# Side-chain substitutions in an antibody Fv against a GST C-terminal domain-containing protein

Target, a GST C-terminal domain-containing protein from Amniota: MFNELLTYDGPHLLQDLDAYLGEKEWLVGNSVTWADFYWEICSTTLLVFKPNLLDIHPRLVTLRKKVQAIPAIADWIQRRPQTKL

Starting Fv: VH: QVQLQESGPGLVKPSETLSLTCTVSGYSIGYFYFLGWIRQPPGKGLEWIGSILGGVYTFYNPSLKTRVTISVDTSKNQFSLKLSSVTAADTAVYYCARIGFFFSRHHHTISFAFDIWGQGTMVTVSS VL: QSALTQPPSASGSPGQSVTISCTGTSSDIGRYNSVSWYQQHPGKAPKLMIYEVSKRASGVPDRFSGSKSGNTASLTVSGLQAEDEADYYCSSLSIHNRLVFGGGTKLTVL

In silico complex, binder last:
Amino acid sequence: MFNELLTYDGPHLLQDLDAYLGEKEWLVGNSVTWADFYWEICSTTLLVFKPNLLDIHPRLVTLRKKVQAIPAIADWIQRRPQTKL
Amino acid sequence: QVQLQESGPGLVKPSETLSLTCTVSGYSIGYFYFLGWIRQPPGKGLEWIGSILGGVYTFYNPSLKTRVTISVDTSKNQFSLKLSSVTAADTAVYYCARIGFFFSRHHHTISFAFDIWGQGTMVTVSS
Amino acid sequence: QSALTQPPSASGSPGQSVTISCTGTSSDIGRYNSVSWYQQHPGKAPKLMIYEVSKRASGVPDRFSGSKSGNTASLTVSGLQAEDEADYYCSSLSIHNRLVFGGGTKLTVL
């Protein structure tokens, strides 16, 4: 998934993921899952490469922020090492 | 070619901590690499121990949660498993495995699978 | 929480088809298409055969197929060959963020 987001297919993959999320609170079911954490990890790194990657995907930005706002996660993010490529 | 290799002591005494390392080769891990630990007691089935997503998010089998820690050292391309207070019931082959993430646009589904496995390492808990 | 239930054994003759079932709950299988199947020969690590219910992993012959109906996933092995004799495990990621394995099925080729 991550490498695909950096290719010519990246914009289509983001559009499909955004449509899959739709109006749901989380990607799968009614609570945070591995899918939402995977999205936060991928997006955090991709935004280092492409800071404007999600400009047309406000729902995906909102999802990322919701994951980051989880209390245990918010504490860890303040101590997160800088992602290297 | 991505490969996983488990390493650690093959014999651990009861009440001590089991400590294993999974070394990743053929790929430089960062916070994008997702790994699970799975074990298999002799003659028995597979049991998920826990997973680490991106070096940040850990998920543990509830039956083991109070005794398990999974961590990553990206500088060494290594993942670690620690299981405290072991008993004979913890005797098993221990595997590390990469977690693949799959998004199906046609089925509108998200899935995960262990797409690369280490060879496994036998750990015996005995006096 | 529920374990995935597989028959402990299955068998068939060379050239026949065998289907192995994997039954869970809606939260384990029914609502989630994260079913995968693993083949394990004696003394070897498991190998991914099927992911996302029905997709074959790289290098897996098309005689291996997967499906799901309700809370039951199925692995079908057609054109049985001697090398297919192994243990088979299903797995799914529950909506409770737990990864579960079935108990395993020993497939015997007669």

The site was largely helical and hydrophobic. In the starting complex, both antibody chains surrounded target Trp34, while heavy-chain loops reached the target surfaces around Tyr20 and Ile41.

Antibody residues are marked HC (heavy chain) or LC (light chain) and numbered sequentially along each chain; unmarked residues belong to the target. All structures and binding effects were computed rather than measured, and may be mistaken.

## HC Y31L, F59Y and F112V

Applied to the starting design, these substitutions were predicted to disfavor binding. HC Tyr31 (CDR-H1) had touched Pro81, while HC Phe59 (CDR-H2) and HC Phe112 (CDR-H3) flanked Trp34. No reliable pose emerged, but valine plausibly covered less of the tryptophan.

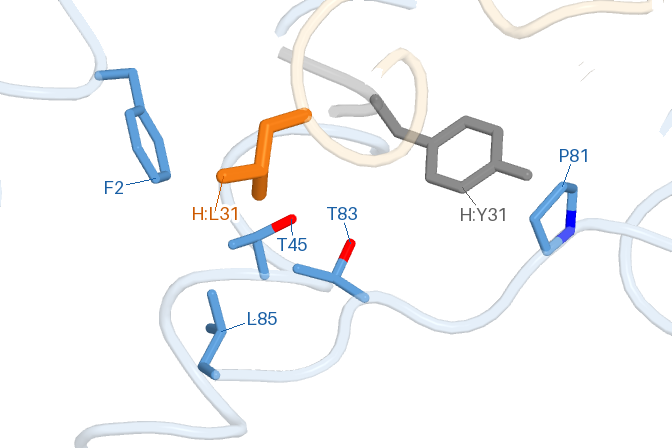
HC Y31L near Pro81 and Thr45, with the old side chain gray, the new one orange and target residues blue. Throughout, dashed lines are the polar contacts of just the one model drawn; the text goes by what most predictions agree on, which may be fewer bonds.

## HC L53K, G54T and F101Y

This variant was probably a much worse binder. HC Leu53 (CDR-H2) had rested on Trp34, and HC Phe101 (CDR-H3) on Met1, Ala35 and Tyr38. Its placement was uncertain; a charge and a hydroxyl may have suited these nonpolar contacts poorly.

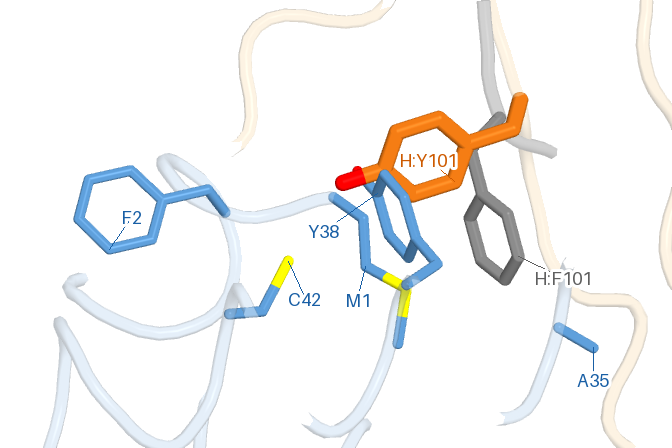
HC F101Y overlaid on the earlier pose, near Met1, Ala35 and Tyr38.

## HC V56T, F101L and F112L

The predicted result was poorer binding, with no dependable pose. Threonine added polarity where HC Val56 (CDR-H2) had met Trp76, and the leucines removed flat rings from beside Tyr38 and Trp34. Either change might have loosened the packing.

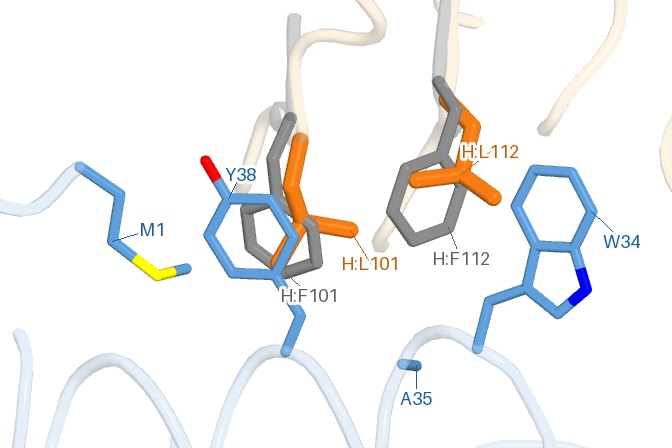
HC F101L and F112L near Trp34, Ala35 and Tyr38.

## HC Y33S, H108R and T109S

These substitutions yielded a binder predicted to grip more firmly, and it became the current lead. In CDR-H3, HC Arg108 lay against Tyr20 as histidine had, and HC Ser109 still only grazed it. HC position 33 (CDR-H1) made no lasting contact before or after. Nearby, HC Phe34 and HC Leu53 shifted their packing, but the contacts offered no clear explanation.

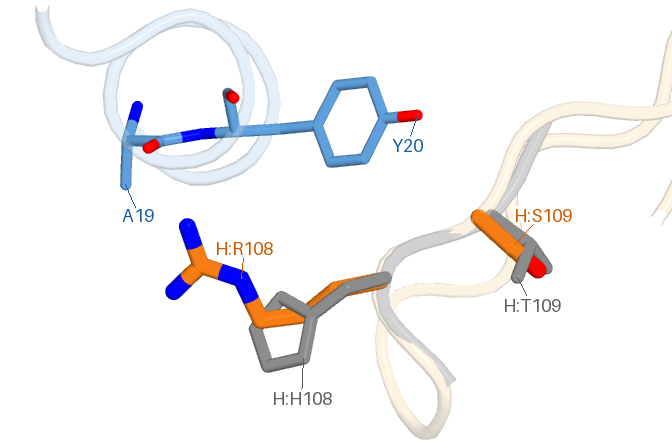
HC H108R and T109S beside Ala19 and Tyr20.

## HC F59I and F103D, LC R56V

This combination strongly disfavored binding in the model and gave no credible pose. HC Phe103 (CDR-H3) had packed against Asp16, Leu17 and Tyr20, where aspartate would risk charge repulsion. HC Phe59 also lost its ring, while LC Arg56 (CDR-L2) had been outside the interface.

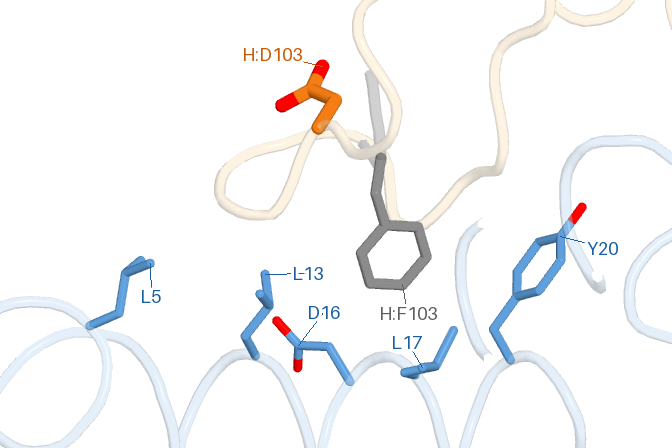
HC F103D near Asp16, Leu17 and Tyr20.

## HC I110F, LC S34Y and R98E

This variant was probably a better binder and became the current lead. HC Phe110 (CDR-H3) kept isoleucine's contacts with Tyr20, Leu27, Val28 and Ala35 and also reached Phe2 and Leu17. LC Tyr34 (CDR-L1), replacing a serine without steady contacts, packed against Val28 and Thr33 and hydrogen-bonded to the latter. LC position 98 (CDR-L3) remained unengaged. Both rings plausibly filled spare space, although neither was tested alone.

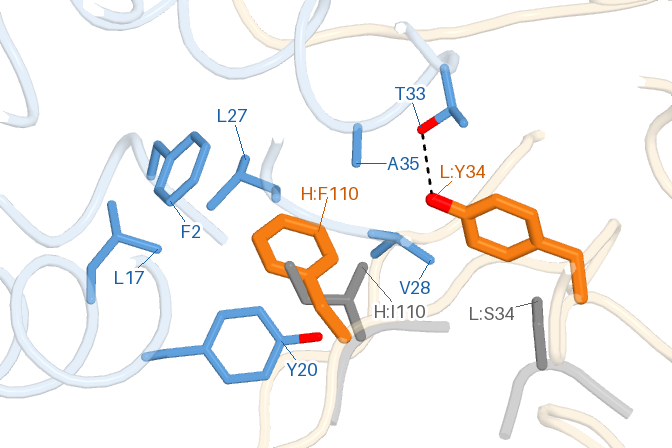
HC I110F and LC S34Y with Leu17, Tyr20, Val28 and Thr33.

## HC F34I and Y57F, LC S94N

The computed outcome was much poorer binding. HC Phe57 (CDR-H2) still packed on Ile41, Ile73 and Trp76 but lacked tyrosine's hydrogen bonds to Glu40 and Arg80, a likely cost. HC Ile34 (CDR-H1) met Tyr38 instead of Trp34, and LC position 94 (CDR-L3) stayed out of contact.

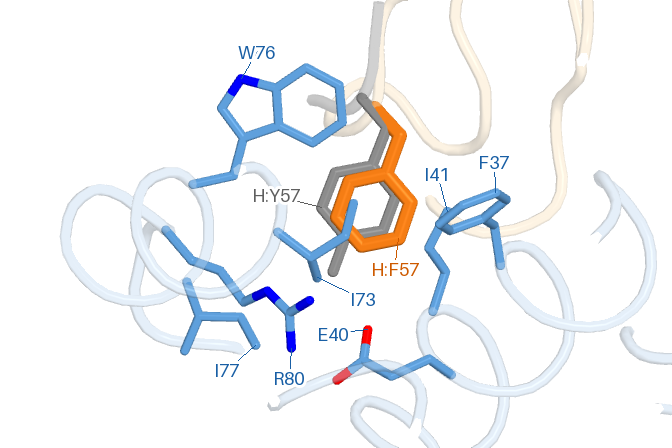
HC Y57F near Glu40, Trp76 and Arg80.

## HC L53Y, G54P and G55Y

These CDR-H2 substitutions gave a weaker predicted grip than the current lead. HC Tyr53 kept leucine's packing and added hydrogen bonds to the backbone of Trp34 and Tyr38, while HC Tyr55 reached Pro81. The added contacts did not explain the decline; replacing two flexible glycines may have strained the loop.

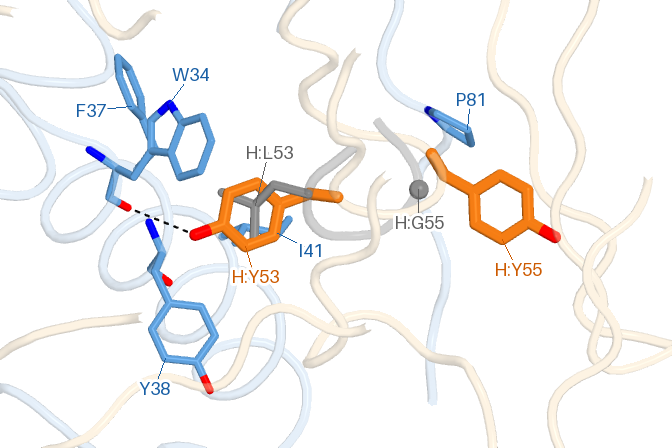
HC L53Y and G55Y near Trp34, Tyr38 and Pro81.

## HC Y57G, R105G and F112R

Applied to the current lead, this set was predicted to disfavor binding sharply, and no pose was convincing. It removed the HC Tyr57 side chain and the salt bridge from HC Arg105 (CDR-H3) to Asp16, and replaced a ring beside Trp34 with a charge.

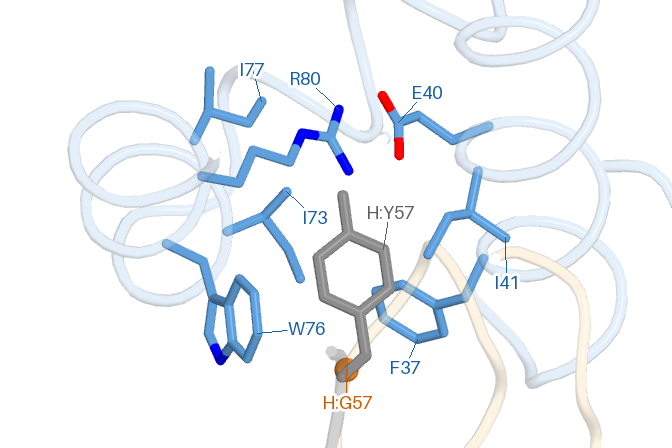
HC Y57G overlaid on the earlier pose, near Glu40, Ile41 and Arg80.

## HC L53N, S109Y and F110D

This was probably a far worse binder, and it could not be placed reliably. HC Leu53 had covered Phe37, Tyr38 and Ile41, and HC Phe110 a patch including Leu17 and Leu27. Polar replacements there would be costly to strip of water.

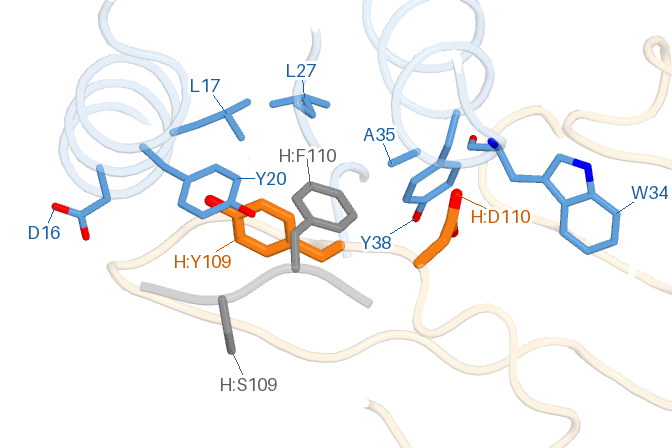
HC F110D and S109Y overlaid on the earlier pose, near Leu17, Tyr20 and Leu27.

## HC S51R, L53Y and V56I

The prediction was much poorer binding, without a settled pose. All the substitutions enlarged CDR-H2 side chains already touching the target. Crowding was a plausible cause, particularly where arginine replaced the small HC Ser51 against Trp34.

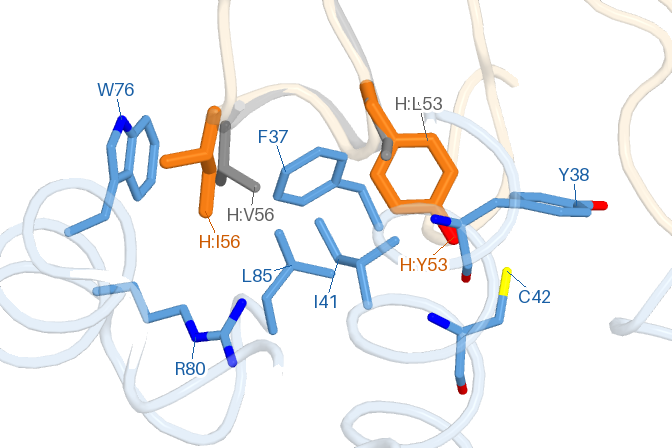
HC L53Y and V56I overlaid on the earlier pose, near Phe37, Ile41 and Trp76.

## HC V56G and S109M, LC Y32L

The resulting binder was expected to grip far less firmly, and its pose shifted. LC Tyr32 (CDR-L1) had packed on Gly29 and Thr33 and hydrogen-bonded to Ser31; leucine merely brushed Val28. HC Gly56 lost most of valine's packing on Ile41 and Trp76. New contacts from HC Met109 to Asp16 and Leu17 apparently did not compensate.

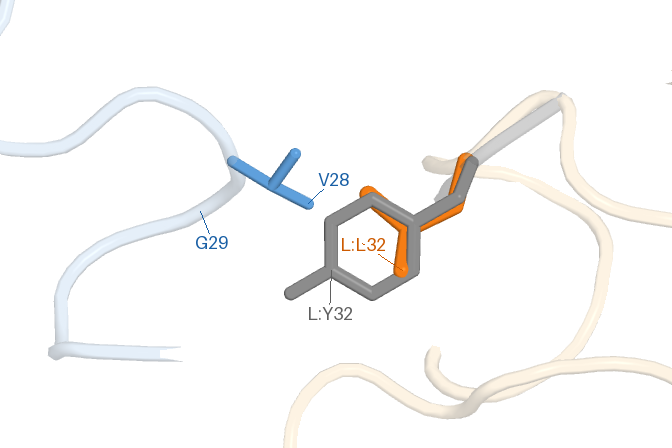
LC Y32L near Val28 and Gly29, with the old binder overlaid on the new pose.

## HC Y57F, F103D and S109A

These substitutions heavily disfavored binding in the calculation, leaving the pose unresolved. They again removed the HC Tyr57 hydroxyl and introduced a carboxylate near Asp16. HC Ser109 had only skimmed Tyr20, making it a less likely cause.

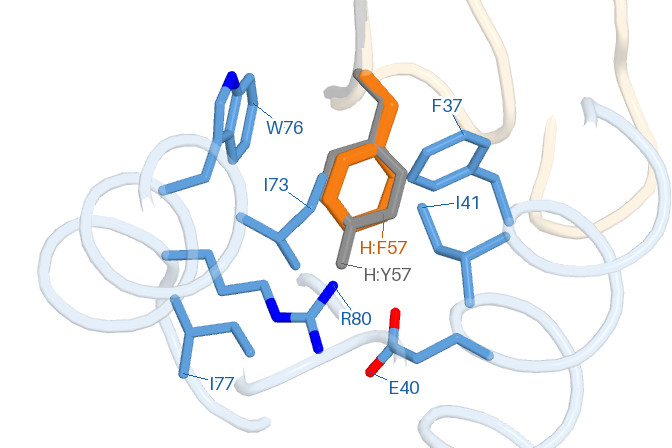
HC Y57F overlaid on the earlier pose, near Glu40 and Arg80.

## HC G55H and R108Y, LC N97F

This variant was probably a much weaker binder and lacked a trustworthy pose. LC Asn97 (CDR-L3) had hydrogen-bonded to the backbone of Val32 and Trp34, which a phenylalanine side chain cannot do. The two HC positions had made little or no contact.

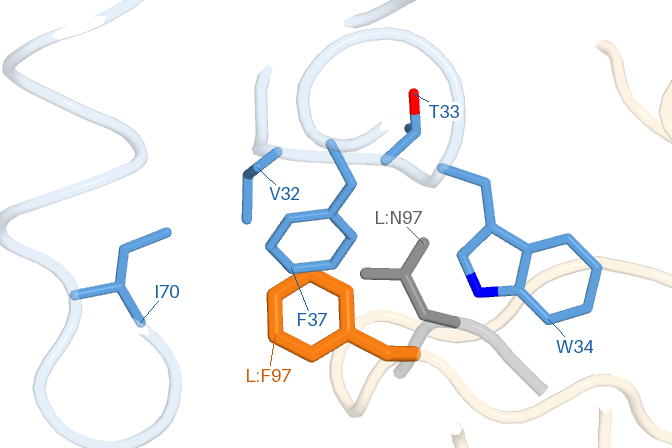
LC N97F near Val32, Thr33 and Trp34.

## HC Y31F, F32M and F103K

The modelled outcome was far poorer binding, with no secure placement. In CDR-H1, HC Tyr31 had touched Thr45 and Leu85, and HC Phe32 a patch including Phe2 and Leu46. HC Lys103 might have paired with Asp16 but probably matched Leu13 and Leu17 poorly.

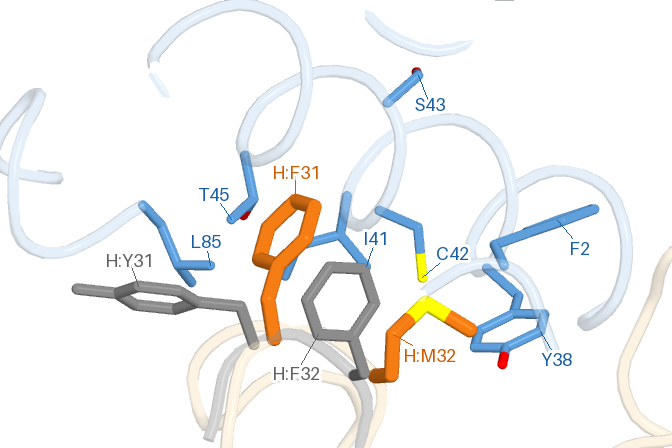
HC F32M and Y31F overlaid on the earlier pose, near Phe2, Thr45 and Leu85.

## HC Y31I, L53F and R108V

This set yielded a much weaker predicted grip and an indeterminate pose. It removed the HC Tyr31 ring from Thr45 and put a bulkier residue against Phe37, Tyr38 and Ile41. Since both stayed hydrophobic, a mismatch in shape was possible.

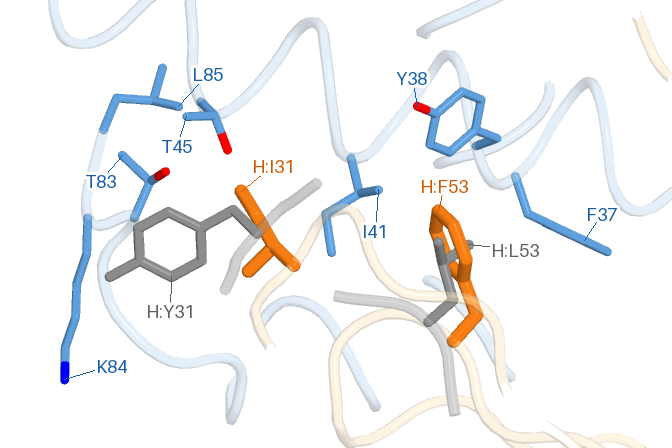
HC Y31I and L53F near Tyr38, Ile41 and Thr45.

## HC Y31V, F103L and F110Y

These changes were computed to disfavor binding strongly, and no clear pose resulted. Valine and leucine offered less surface than the rings that had met Thr45 and Leu17, while HC Tyr110 brought a hydroxyl to a largely nonpolar patch. Their effects could not be separated.

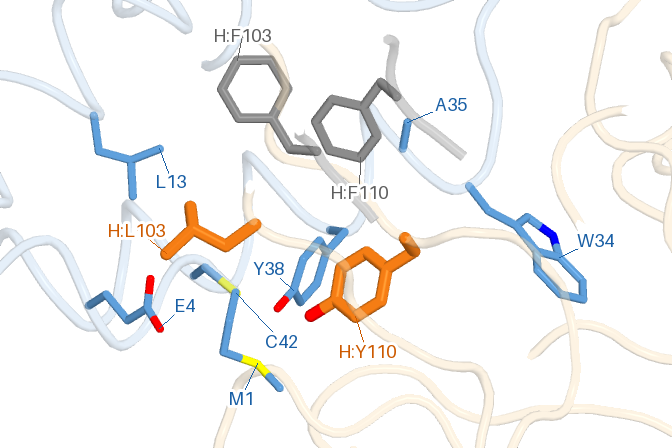
HC F110Y and F103L overlaid on the earlier pose, near Leu13, Ala35 and Tyr38.

## HC G30Y and F32G, LC K55R

This variant was probably a better binder and became the current lead. HC Gly32 gave up all of phenylalanine's contacts, but HC Tyr31 now packed on Phe2 and Phe49, suggesting that it used the freed room. HC Tyr30 (CDR-H1) only brushed Thr83 and Lys84, and LC position 55 (CDR-L2) remained off the interface.

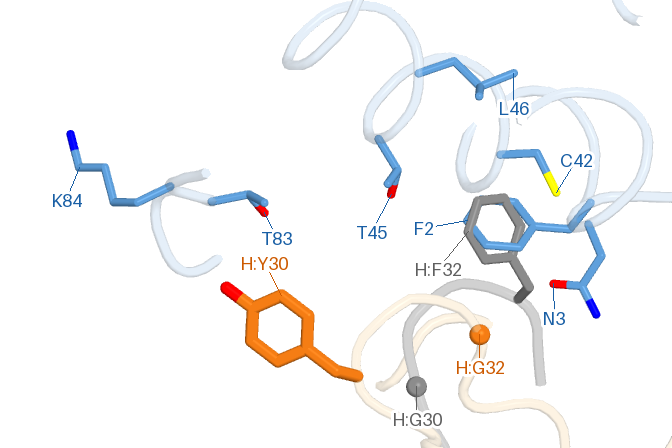
HC F32G and G30Y near Phe2, Thr45, Thr83 and Lys84.

## The resulting design

The best design carried HC G30Y, F32G, Y33S, H108R, T109S and I110F with LC S34Y, K55R and R98E. Its interface was confidently modelled, and it was predicted to bind far better than the starting Fv.

Final Fv: VH: QVQLQESGPGLVKPSETLSLTCTVSGYSIYYGSFLGWIRQPPGKGLEWIGSILGGVYTFYNPSLKTRVTISVDTSKNQFSLKLSSVTAADTAVYYCARIGFFFSRHHRSFSFAFDIWGQGTMVTVSS VL: QSALTQPPSASGSPGQSVTISCTGTSSDIGRYNYVSWYQQHPGKAPKLMIYEVSRRASGVPDRFSGSKSGNTASLTVSGLQAEDEADYYCSSLSIHNELVFGGGTKLTVL

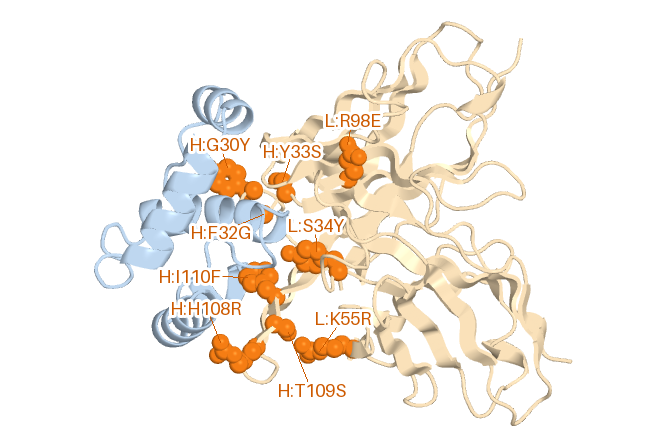
The final complex, with the target pale blue, the binder pale orange and side chains differing from the start as orange spheres.

## What the target wants from a binder

Because substitutions came in groups, each preference is an inference. The predictions favored enclosing Trp34 with hydrophobic side chains, including HC Phe59, HC Phe101, HC Phe112 and HC Leu53, alongside a small HC Ser51. They favored phenylalanine at HC 103 and 110 over Leu17 and Tyr20, and HC Tyr31 against Phe2, Thr45 and Phe49.

The favored polar groups had specific partners: HC Tyr57 with Glu40 and Arg80, HC Arg105 with Asp16, LC Tyr32 with Ser31, LC Tyr34 with Thr33, and LC Asn97 with the backbone around Trp34.

The predictions argued against putting charges on the hydrophobic patches, removing these hydrogen-bonding groups, or adding bulk to CDR-H2, even when that bulk made new contacts.